Side-chain swaps in a nanobody directed at a NUDIX hydrolase

The target was a NUDIX hydrolase from Burkholderia metallica: MRERATVLCRRGDRILLVARSHARWALPGGRPKPDESLSDAARRELAEETGLACRNLRYLFRAAGKHKLHHVFLADLDAHAVARPSREIAHCAWFDRQAIASIDCSAPTPAIVELALDMTLDAPPVLFMIHVDAAQAVPTE

The starting binder was a nanobody (VHH): QLQLVESGGGLVQAGGSMRLSCAASRNISKYVMGWHRQAPGKQRELVAKILYDITVYADSVKGRFTISRDNTKNTVYLQMNSLKVEDTAVYYCAARLITGNEYYWGQGTQVTVSS

The two are predicted to dock like this:
Amino acid sequence: MRERATVLCRRGDRILLVARSHARWALPGGRPKPDESLSDAARRELAEETGLACRNLRYLFRAAGKHKLHHVFLADLDAHAVARPSREIAHCAWFDRQAIASIDCSAPTPAIVELALDMTLDAPPVLFMIHVDAAQAVPTE
Amino acid sequence: QLQLVESGGGLVQAGGSMRLSCAASRNISKYVMGWHRQAPGKQRELVAKILYDITVYADSVKGRFTISRDNTKNTVYLQMNSLKVEDTAVYYCAARLITGNEYYWGQGTQVTVSS
């Protein structure tokens, strides 16, 4: 099963999704490079795709889909965070959960969002700082 | 209105297996379905969740427990293997509509793992 670092990037009660031109909406993320940890891949993919850096990128859980194992990281951002599409990403937008359930998303995206929000609404499991680095996410202005 | 009825609990020796079932009173294809458990003197904790084909497990049960669903029977299962005394708890089926905030809970089924 292929592994993917997947980032649930949250600003208030809204979730960041990204899309390539003519593609379905998905959570930011990607496969780790050789010798790259999943935490480093999550941080890198978020920055490369959206320009965002997150101070507190935290591991939530593994989510097994049909062909991929998603390692889901939470990035809580302040109200002033601004995502800018970069590289192969043509669009970034913030959606509430009702919108995510109804828009054209990649197959696992609505499920991962809803499963992650359940975890954050309950008393969360032990949150893991899988990779803690002094050069952590910087809130956007 | 969604009613959930658990079955399959009981007494089992450590190292053994057991399958729990949760029958729902209506179609569950658009529900986040899950199993939680509560051991004596502890808080209720997540065991497993499923939405569509995506599953999530608590670290304490990963590799030993498998959640699955049969939408044609409106039933969710928890296959529990390599059971430990620490798995002793009341197991609850839980459901939430994908866009809703209200959780529906079953009455629970006791699982007791003896050494």
């Amino acid at each position: 099963m292929r592994e993917r670092a997947t980032v649930l990037c949250r600003r208030g009660d809204r979730i960041l999704l990204v899309a390539r031109s003519h593609a379905r909406w998905a959570l930011p993320g990607g496969r780790p490079k050789p010798d790259e940890s999943l935490s480093d891949a999550a941080r890198r993919e978020l920055a490369e795709e959206t320009g965002l850096a997150c101070r507190n990128l935290r591991y939530l859980f593994r989510a097994a889909g049909k062909h991929k194992l998603h390692h889901v990281f939470l990035a809580d951002l302040d109200a002033h965070a601004v995502a800018r599409p970069s590289r192969e990403i043509a669009h970034c937008a913030w959606f509430d959960r009702q919108a995510i359930a109804s828009i054209d998303c990649s197959a696992p995206t609505p499920a991962i969002v809803e499963l992650a929000l359940d975890m954050t609404l309950d008393a969360p499991p032990v949150l893991f700082m899988i990779h803690v680095d002094a050069a952590q996410a910087v809130p956007t202005e | 209105q969604l009613q959930l009825v658990e079955s399959g609990g009981g007494l089992v020796q450590a190292g053994g297996s057991m399958r729990l079932s949760c029958a729902a009173s209506r179609n569950i294809s658009k529900y986040v379905m899950g199993w939680h458990r509560q051991a004596p003197g502890k808080q209720r904790e997540l065991v497993a969740k499923i939405l569509y084909d995506i599953t999530v497990y608590a670290d304490s049960v990963k590799g030993r427990f498998t959640i699955s669903r049969d939408n044609t029977k409106n039933t969710v299962y928890l296959q529990m293997n390599s059971l430990k005394v620490e798995d002793t708890a009341v197991y609850y089926c839980a459901a939430r509509l994908i866009t809703g905030n209200e959780y529906y809970w079953g009455q629970g089924t006791q699982v007791t793992v003896s050494s």

All structures and binding changes were computed, not measured. Numbering is sequential along each chain and follows no antibody scheme.

The site comprised a helical face of the target, bearing nonpolar Ala111, Leu115 and Met119 and acidic Glu114, Asp118 and Asp122, together with a strand from Phe61 to Ala64 and the helical residues Arg97 and Gln98. The binder's CDR2 lay across the strand and the nonpolar patch, while CDR3 met Glu114, Asp118, Arg97 and Gln98. Each trial swapped binder residues in the running best, initially the starting design, and was compared with it.

The first trial combined Thr55Val with Ile98Pro, and computed binding went down sharply. Thr55 had shared a backbone hydrogen bond with target Ala64, and Ile98 had rested against target Glu114. The variant could not be placed reliably, and neither swap could be blamed alone.

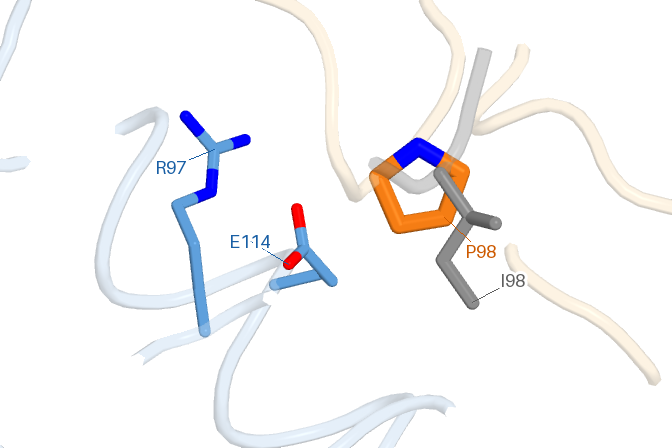
Ile98Pro near target Arg97 and Glu114, with the old side chain gray, the new one orange and target residues blue. Each close-up shows one of several predicted models, with close polar atoms joined by dashes; the discussion ignores those that don't recur across predictions.

Leu51Val scored far below the running best. This CDR2 leucine had nestled among target Ala111, Glu114 and Leu115. No dependable pose emerged with valine, whose shorter side chain may have failed to reach the helix.

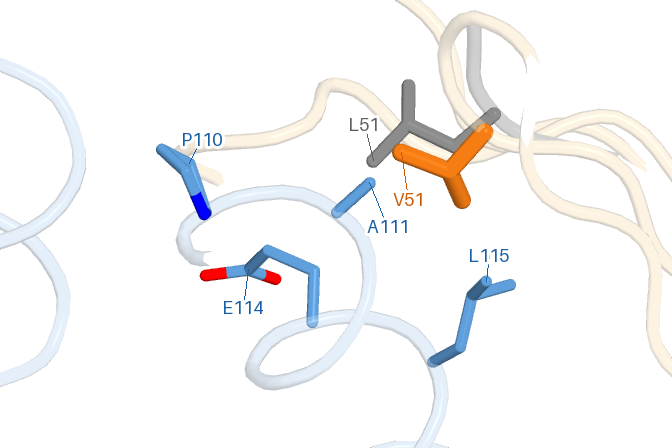
Leu51Val beside target Ala111, Glu114 and Leu115.

Pairing Ile98Pro with Thr99Ser in CDR3 was predicted to be deleterious. The original residues had touched target Glu114 and Gln98, respectively, but the new contacts were uncertain. Proline restricts the backbone and might have distorted the loop, although it was never tested alone.

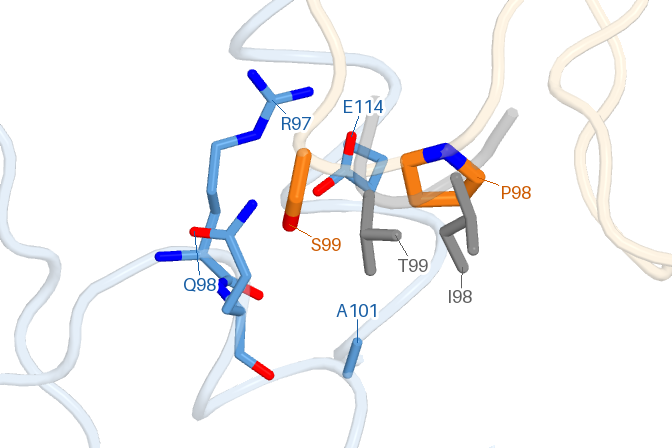
Ile98Pro and Thr99Ser with target Arg97, Gln98 and Glu114.

Tyr52Trp, in CDR2, was predicted to be neutral and was not kept. Tyrosine had only grazed target Ala111, whereas tryptophan lay against both Pro110 and Ala111 in a shifted pose. The added contact brought no evident advantage.

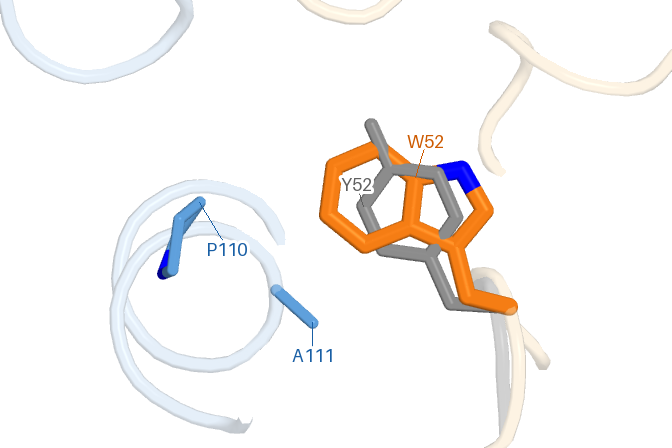
Tyr52Trp next to target Pro110 and Ala111.

Together, Arg96Thr and Ile98Asp were predicted to destabilize the complex severely. In CDR3, Arg96 had formed salt bridges with target Glu114 and Asp118 and a hydrogen bond to the Glu114 backbone. The variant had no trustworthy pose. Removing a positive charge while replacing Ile98 with an acid probably suited this acidic surface poorly.

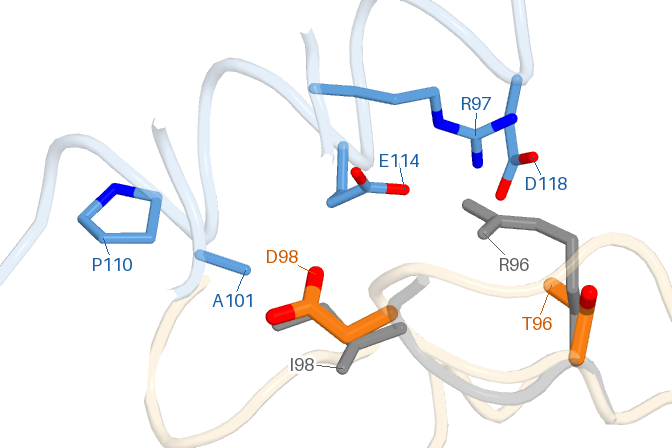
Arg96Thr and Ile98Asp with target Arg97, Glu114 and Asp118.

With Val56Phe and Thr99Ser, computed binding went down. Val56 of CDR2 had sat on target Phe61 and Ala63, and Thr99 on target Gln98. A phenyl ring may have crowded the strand, but the uncertain geometry and the second swap left the cause open.

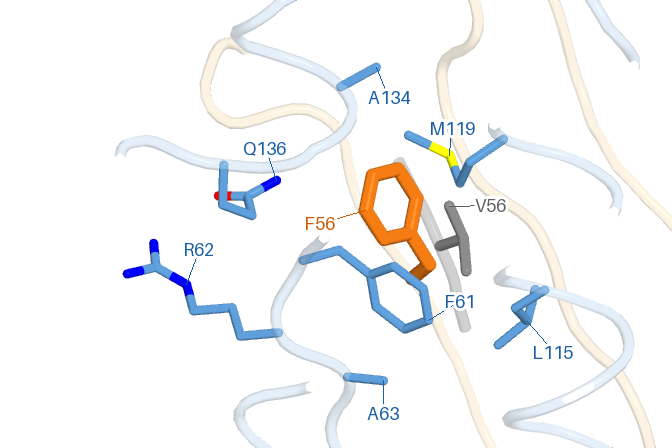
Val56Phe among target Phe61, Arg62, Ala63 and Leu115.

Leu51Phe was predicted to be strongly deleterious. No convincing arrangement replaced leucine's contacts with target Ala111, Glu114 and Leu115. Phenylalanine, like valine, is hydrophobic, so the position appeared to demand a particular shape as well.

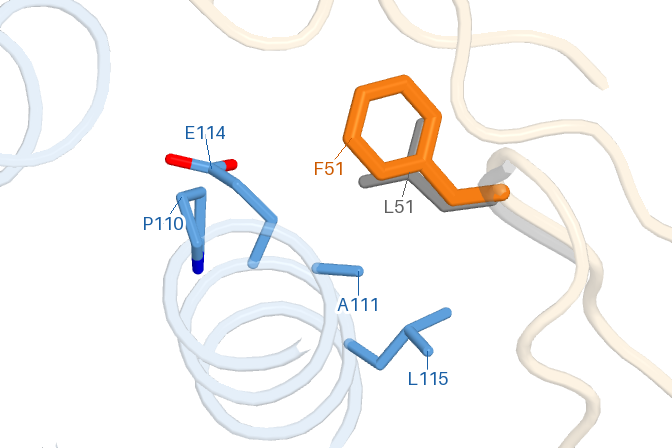
Leu51Phe beside target Ala111, Glu114 and Leu115.

The combination of Leu51Met and Val56Trp scored far below the running best. It altered the binder's contacts with the target helix and strand at once, and its position on the target was unresolved. Methionine's flexibility, tryptophan's bulk or both could have been responsible.

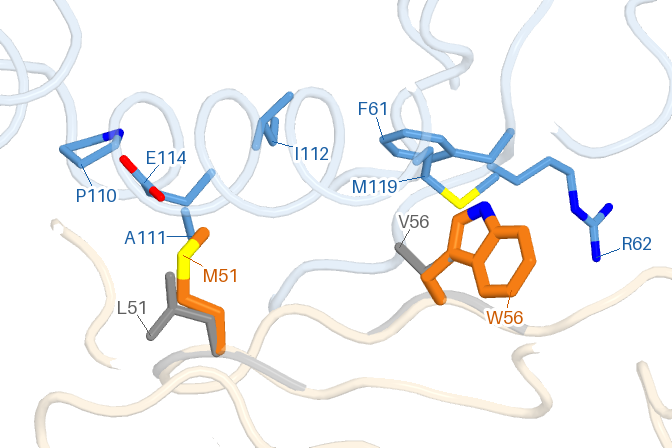
Leu51Met and Val56Trp with target Phe61, Ala111, Glu114 and Met119.

Asn101Ser lowered computed binding. The CDR3 asparagine had hydrogen-bonded to target Arg97. Serine might have been too short to do the same, though the model gave no reliable structure in which to check this.

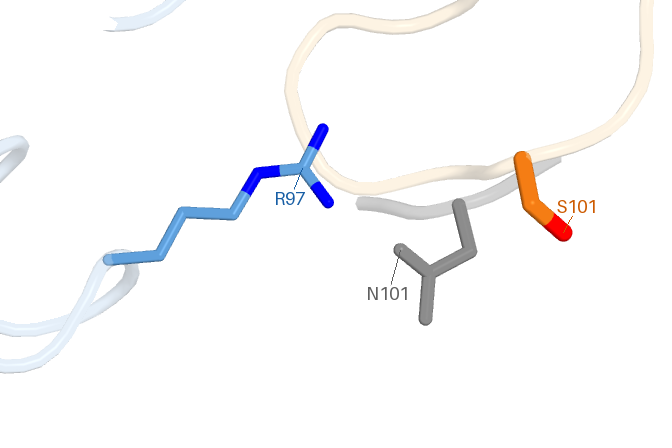
Asn101Ser near target Arg97.

Ile54Val with Val56Ile raised computed binding, and this design became the running best. Val54 retained contact with target Pro108, Ala111 and Leu115 but gave up Ala63, while Ile56 still covered target Phe61 and Ala63. In effect, one carbon moved between neighbouring CDR2 side chains, perhaps improving their joint fit. Neither swap was isolated.

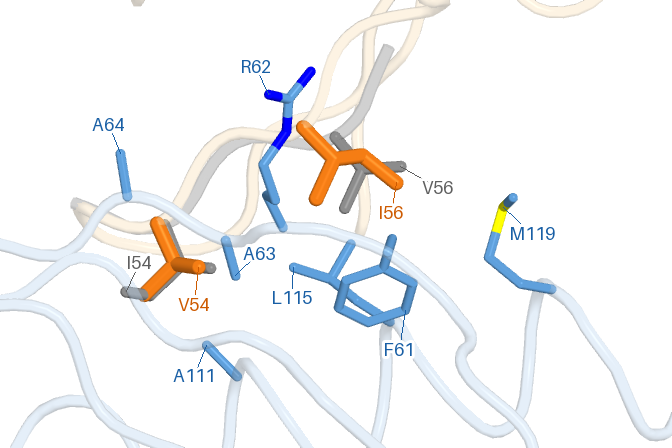
Ile54Val and Val56Ile with target Phe61, Ala63, Ala111 and Leu115.

On this background, Leu51Tyr plus Asn101His was predicted to destabilize the complex greatly. The swaps replaced both the leucine on the target helix and the asparagine bonded to target Arg97, and the new contacts could not be established.

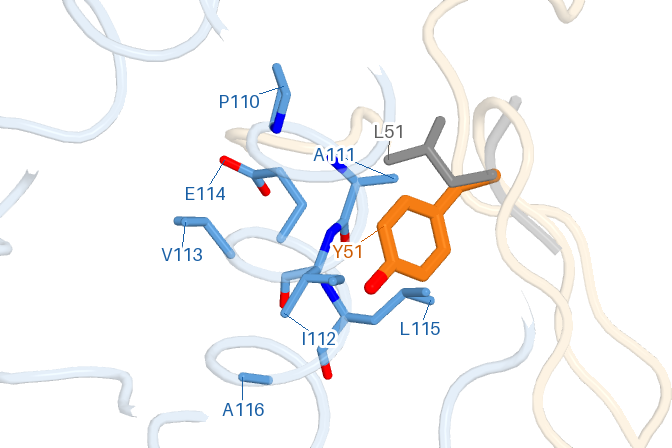
Leu51Tyr with target residues Pro110 to Ala116.

Leu51Tyr alone also scored far below the running best, so a large loss did not require the histidine. Again there was no credible pose. As with phenylalanine, a rigid ring probably fitted badly where leucine had met target Ala111, Glu114 and Leu115.

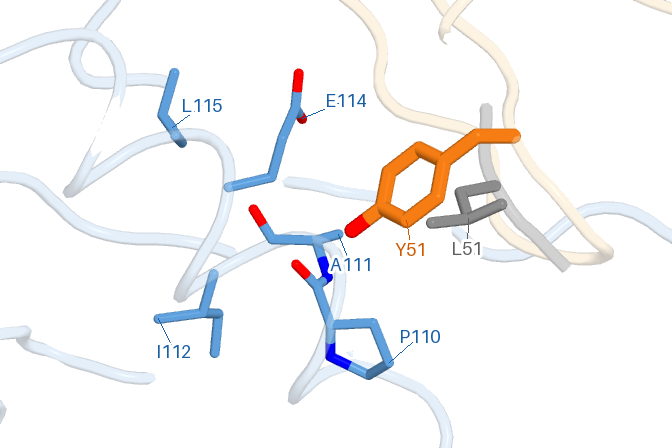
Leu51Tyr beside target Ala111, Glu114 and Leu115.

Thr99Val was predicted to be beneficial and was carried forward. In the running best, Thr99 had leaned on target Arg97 and Gln98, with its backbone hydrogen-bonded to target Glu114. Valine kept the same contacts, so they did not explain the gain. A methyl in place of the hydroxyl may have better matched the aliphatic parts of those target side chains.

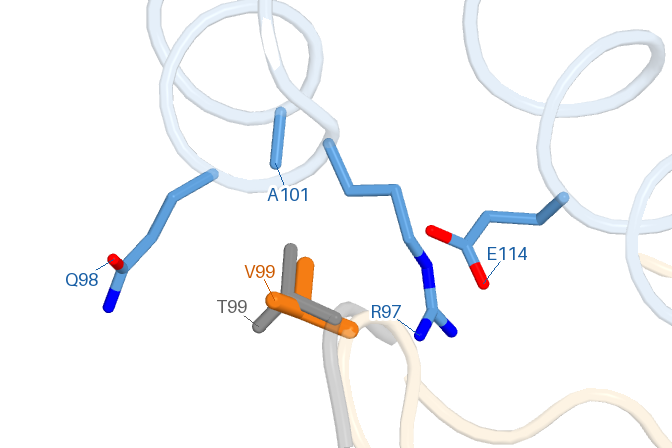
Thr99Val with target Arg97, Gln98 and Glu114.

Computed binding went up with Tyr103Lys, which joined the running best. The CDR3 tyrosine had touched and hydrogen-bonded to target Asp118, whereas lysine formed salt bridges with both Asp118 and Asp122. The pose shifted, bringing binder Val32 onto target Asp118, while binder Lys49 gained contact with target Met119 and a salt bridge to Asp122. Better charge pairing with the acidic helix was the likely reason.

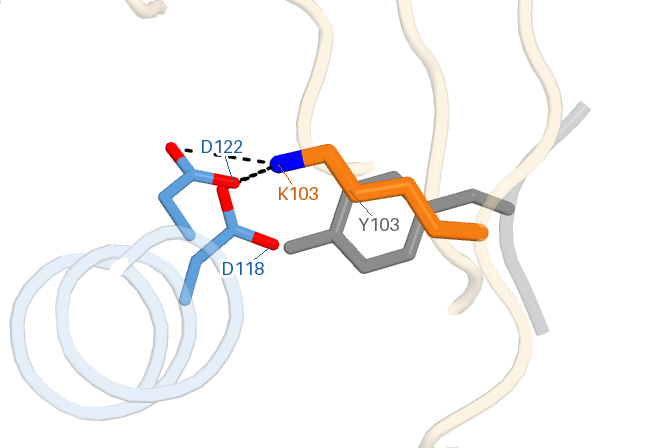
Tyr103Lys with target Asp118 and Asp122.

Val32Met with Val99Ala was predicted to be highly deleterious. In CDR1, Met32 reached beyond target Asp118 to Glu114 and Leu115. Ala99 rested on target Arg97 instead of Gln98, its backbone bonding to Gln98 as well as Glu114. However, binder Leu46 and Lys49 lost contact with target Met119, and binder Arg96 lost its bond to the Glu114 backbone. These losses may have outweighed the local gains.

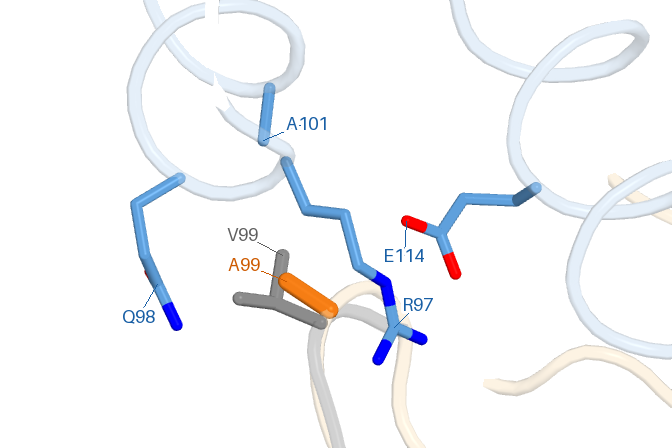
Val99Ala with target Arg97, Gln98 and Glu114.

Thr55Ser and Ile98Gly together scored below the running best. Ser55 lost the backbone hydrogen bond to target Ala64, and Gly98 scarcely reached target Glu114. Binder Val99 picked up target Leu117 and Leu121, but binder Lys49 came away from target Leu115 and Met119. Removing two beta-branched side chains may have loosened the loops.

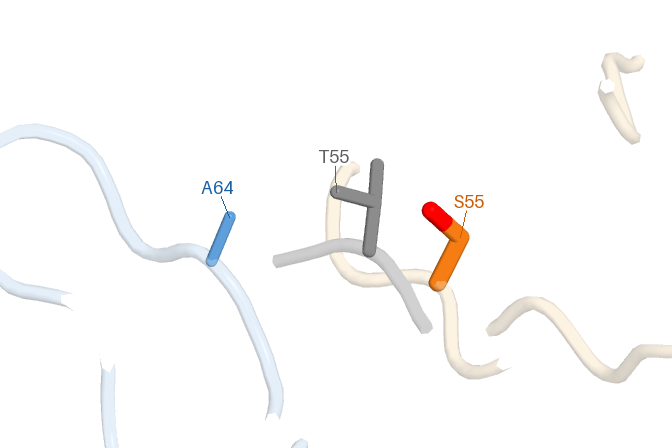
Thr55Ser next to target Ala64.

Gly100Glu was predicted to destabilize the complex. The backbone of this CDR3 glycine had hydrogen-bonded to target Arg97, whereas glutamate found no lasting partner. The binder shifted and gained contacts, including a salt bridge from its Arg96 to target Asp122, but its Lys49 left target Leu115 and its Ile56 left target Ala63. The loop may have relied on glycine's backbone freedom.

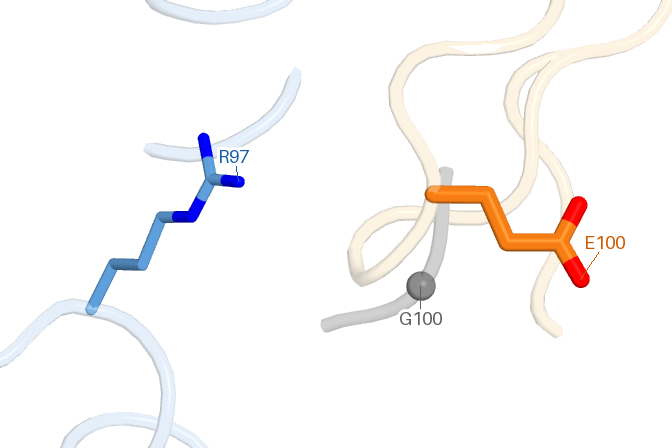
Gly100Glu near target Arg97.

The best design overall carried Ile54Val, Val56Ile, Thr99Val and Tyr103Lys. Its computed binding was far above that of the starting design, and its interface was predicted with confidence.

Its sequence was: QLQLVESGGGLVQAGGSMRLSCAASRNISKYVMGWHRQAPGKQRELVAKILYDVTIYADSVKGRFTISRDNTKNTVYLQMNSLKVEDTAVYYCAARLIVGNEKYWGQGTQVTVSS

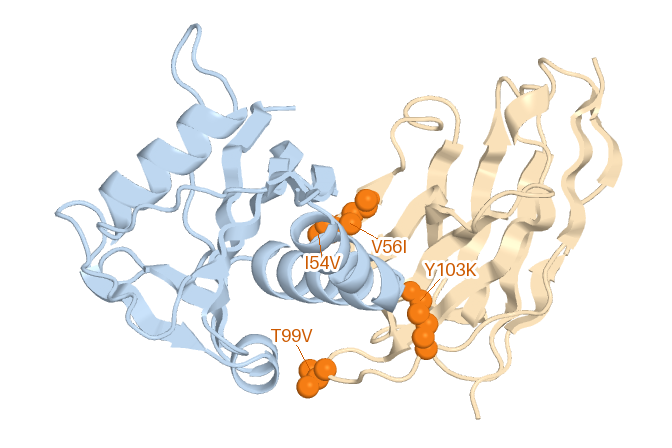
The final complex, with the target pale blue, the binder pale orange and side chains that differ from the start as orange spheres.

Against this target, the predictions favored closely fitted aliphatic side chains in the binder's CDR2: Leu51 on target Ala111, Glu114 and Leu115, with Val54 and Ile56 spanning the helix and strand beside the backbone bond from Thr55 to target Ala64. They also favored positive charge facing target Glu114, Asp118 and Asp122, supplied by binder Lys49, Arg96 and Lys103. In CDR3, they preferred nonpolar Ile98 and Val99, followed by Gly100 and Asn101 to hydrogen-bond with target Arg97.

The clearest choices to avoid, by these predictions, were valine or an aromatic ring at binder position 51, glutamate at 100 and serine at 101. Aromatics at 56, methionine at 32, smaller residues at 99 and replacements of Thr55, Arg96 or Ile98 were disfavored too, but were tested only in pairs, so their individual costs remained uncertain.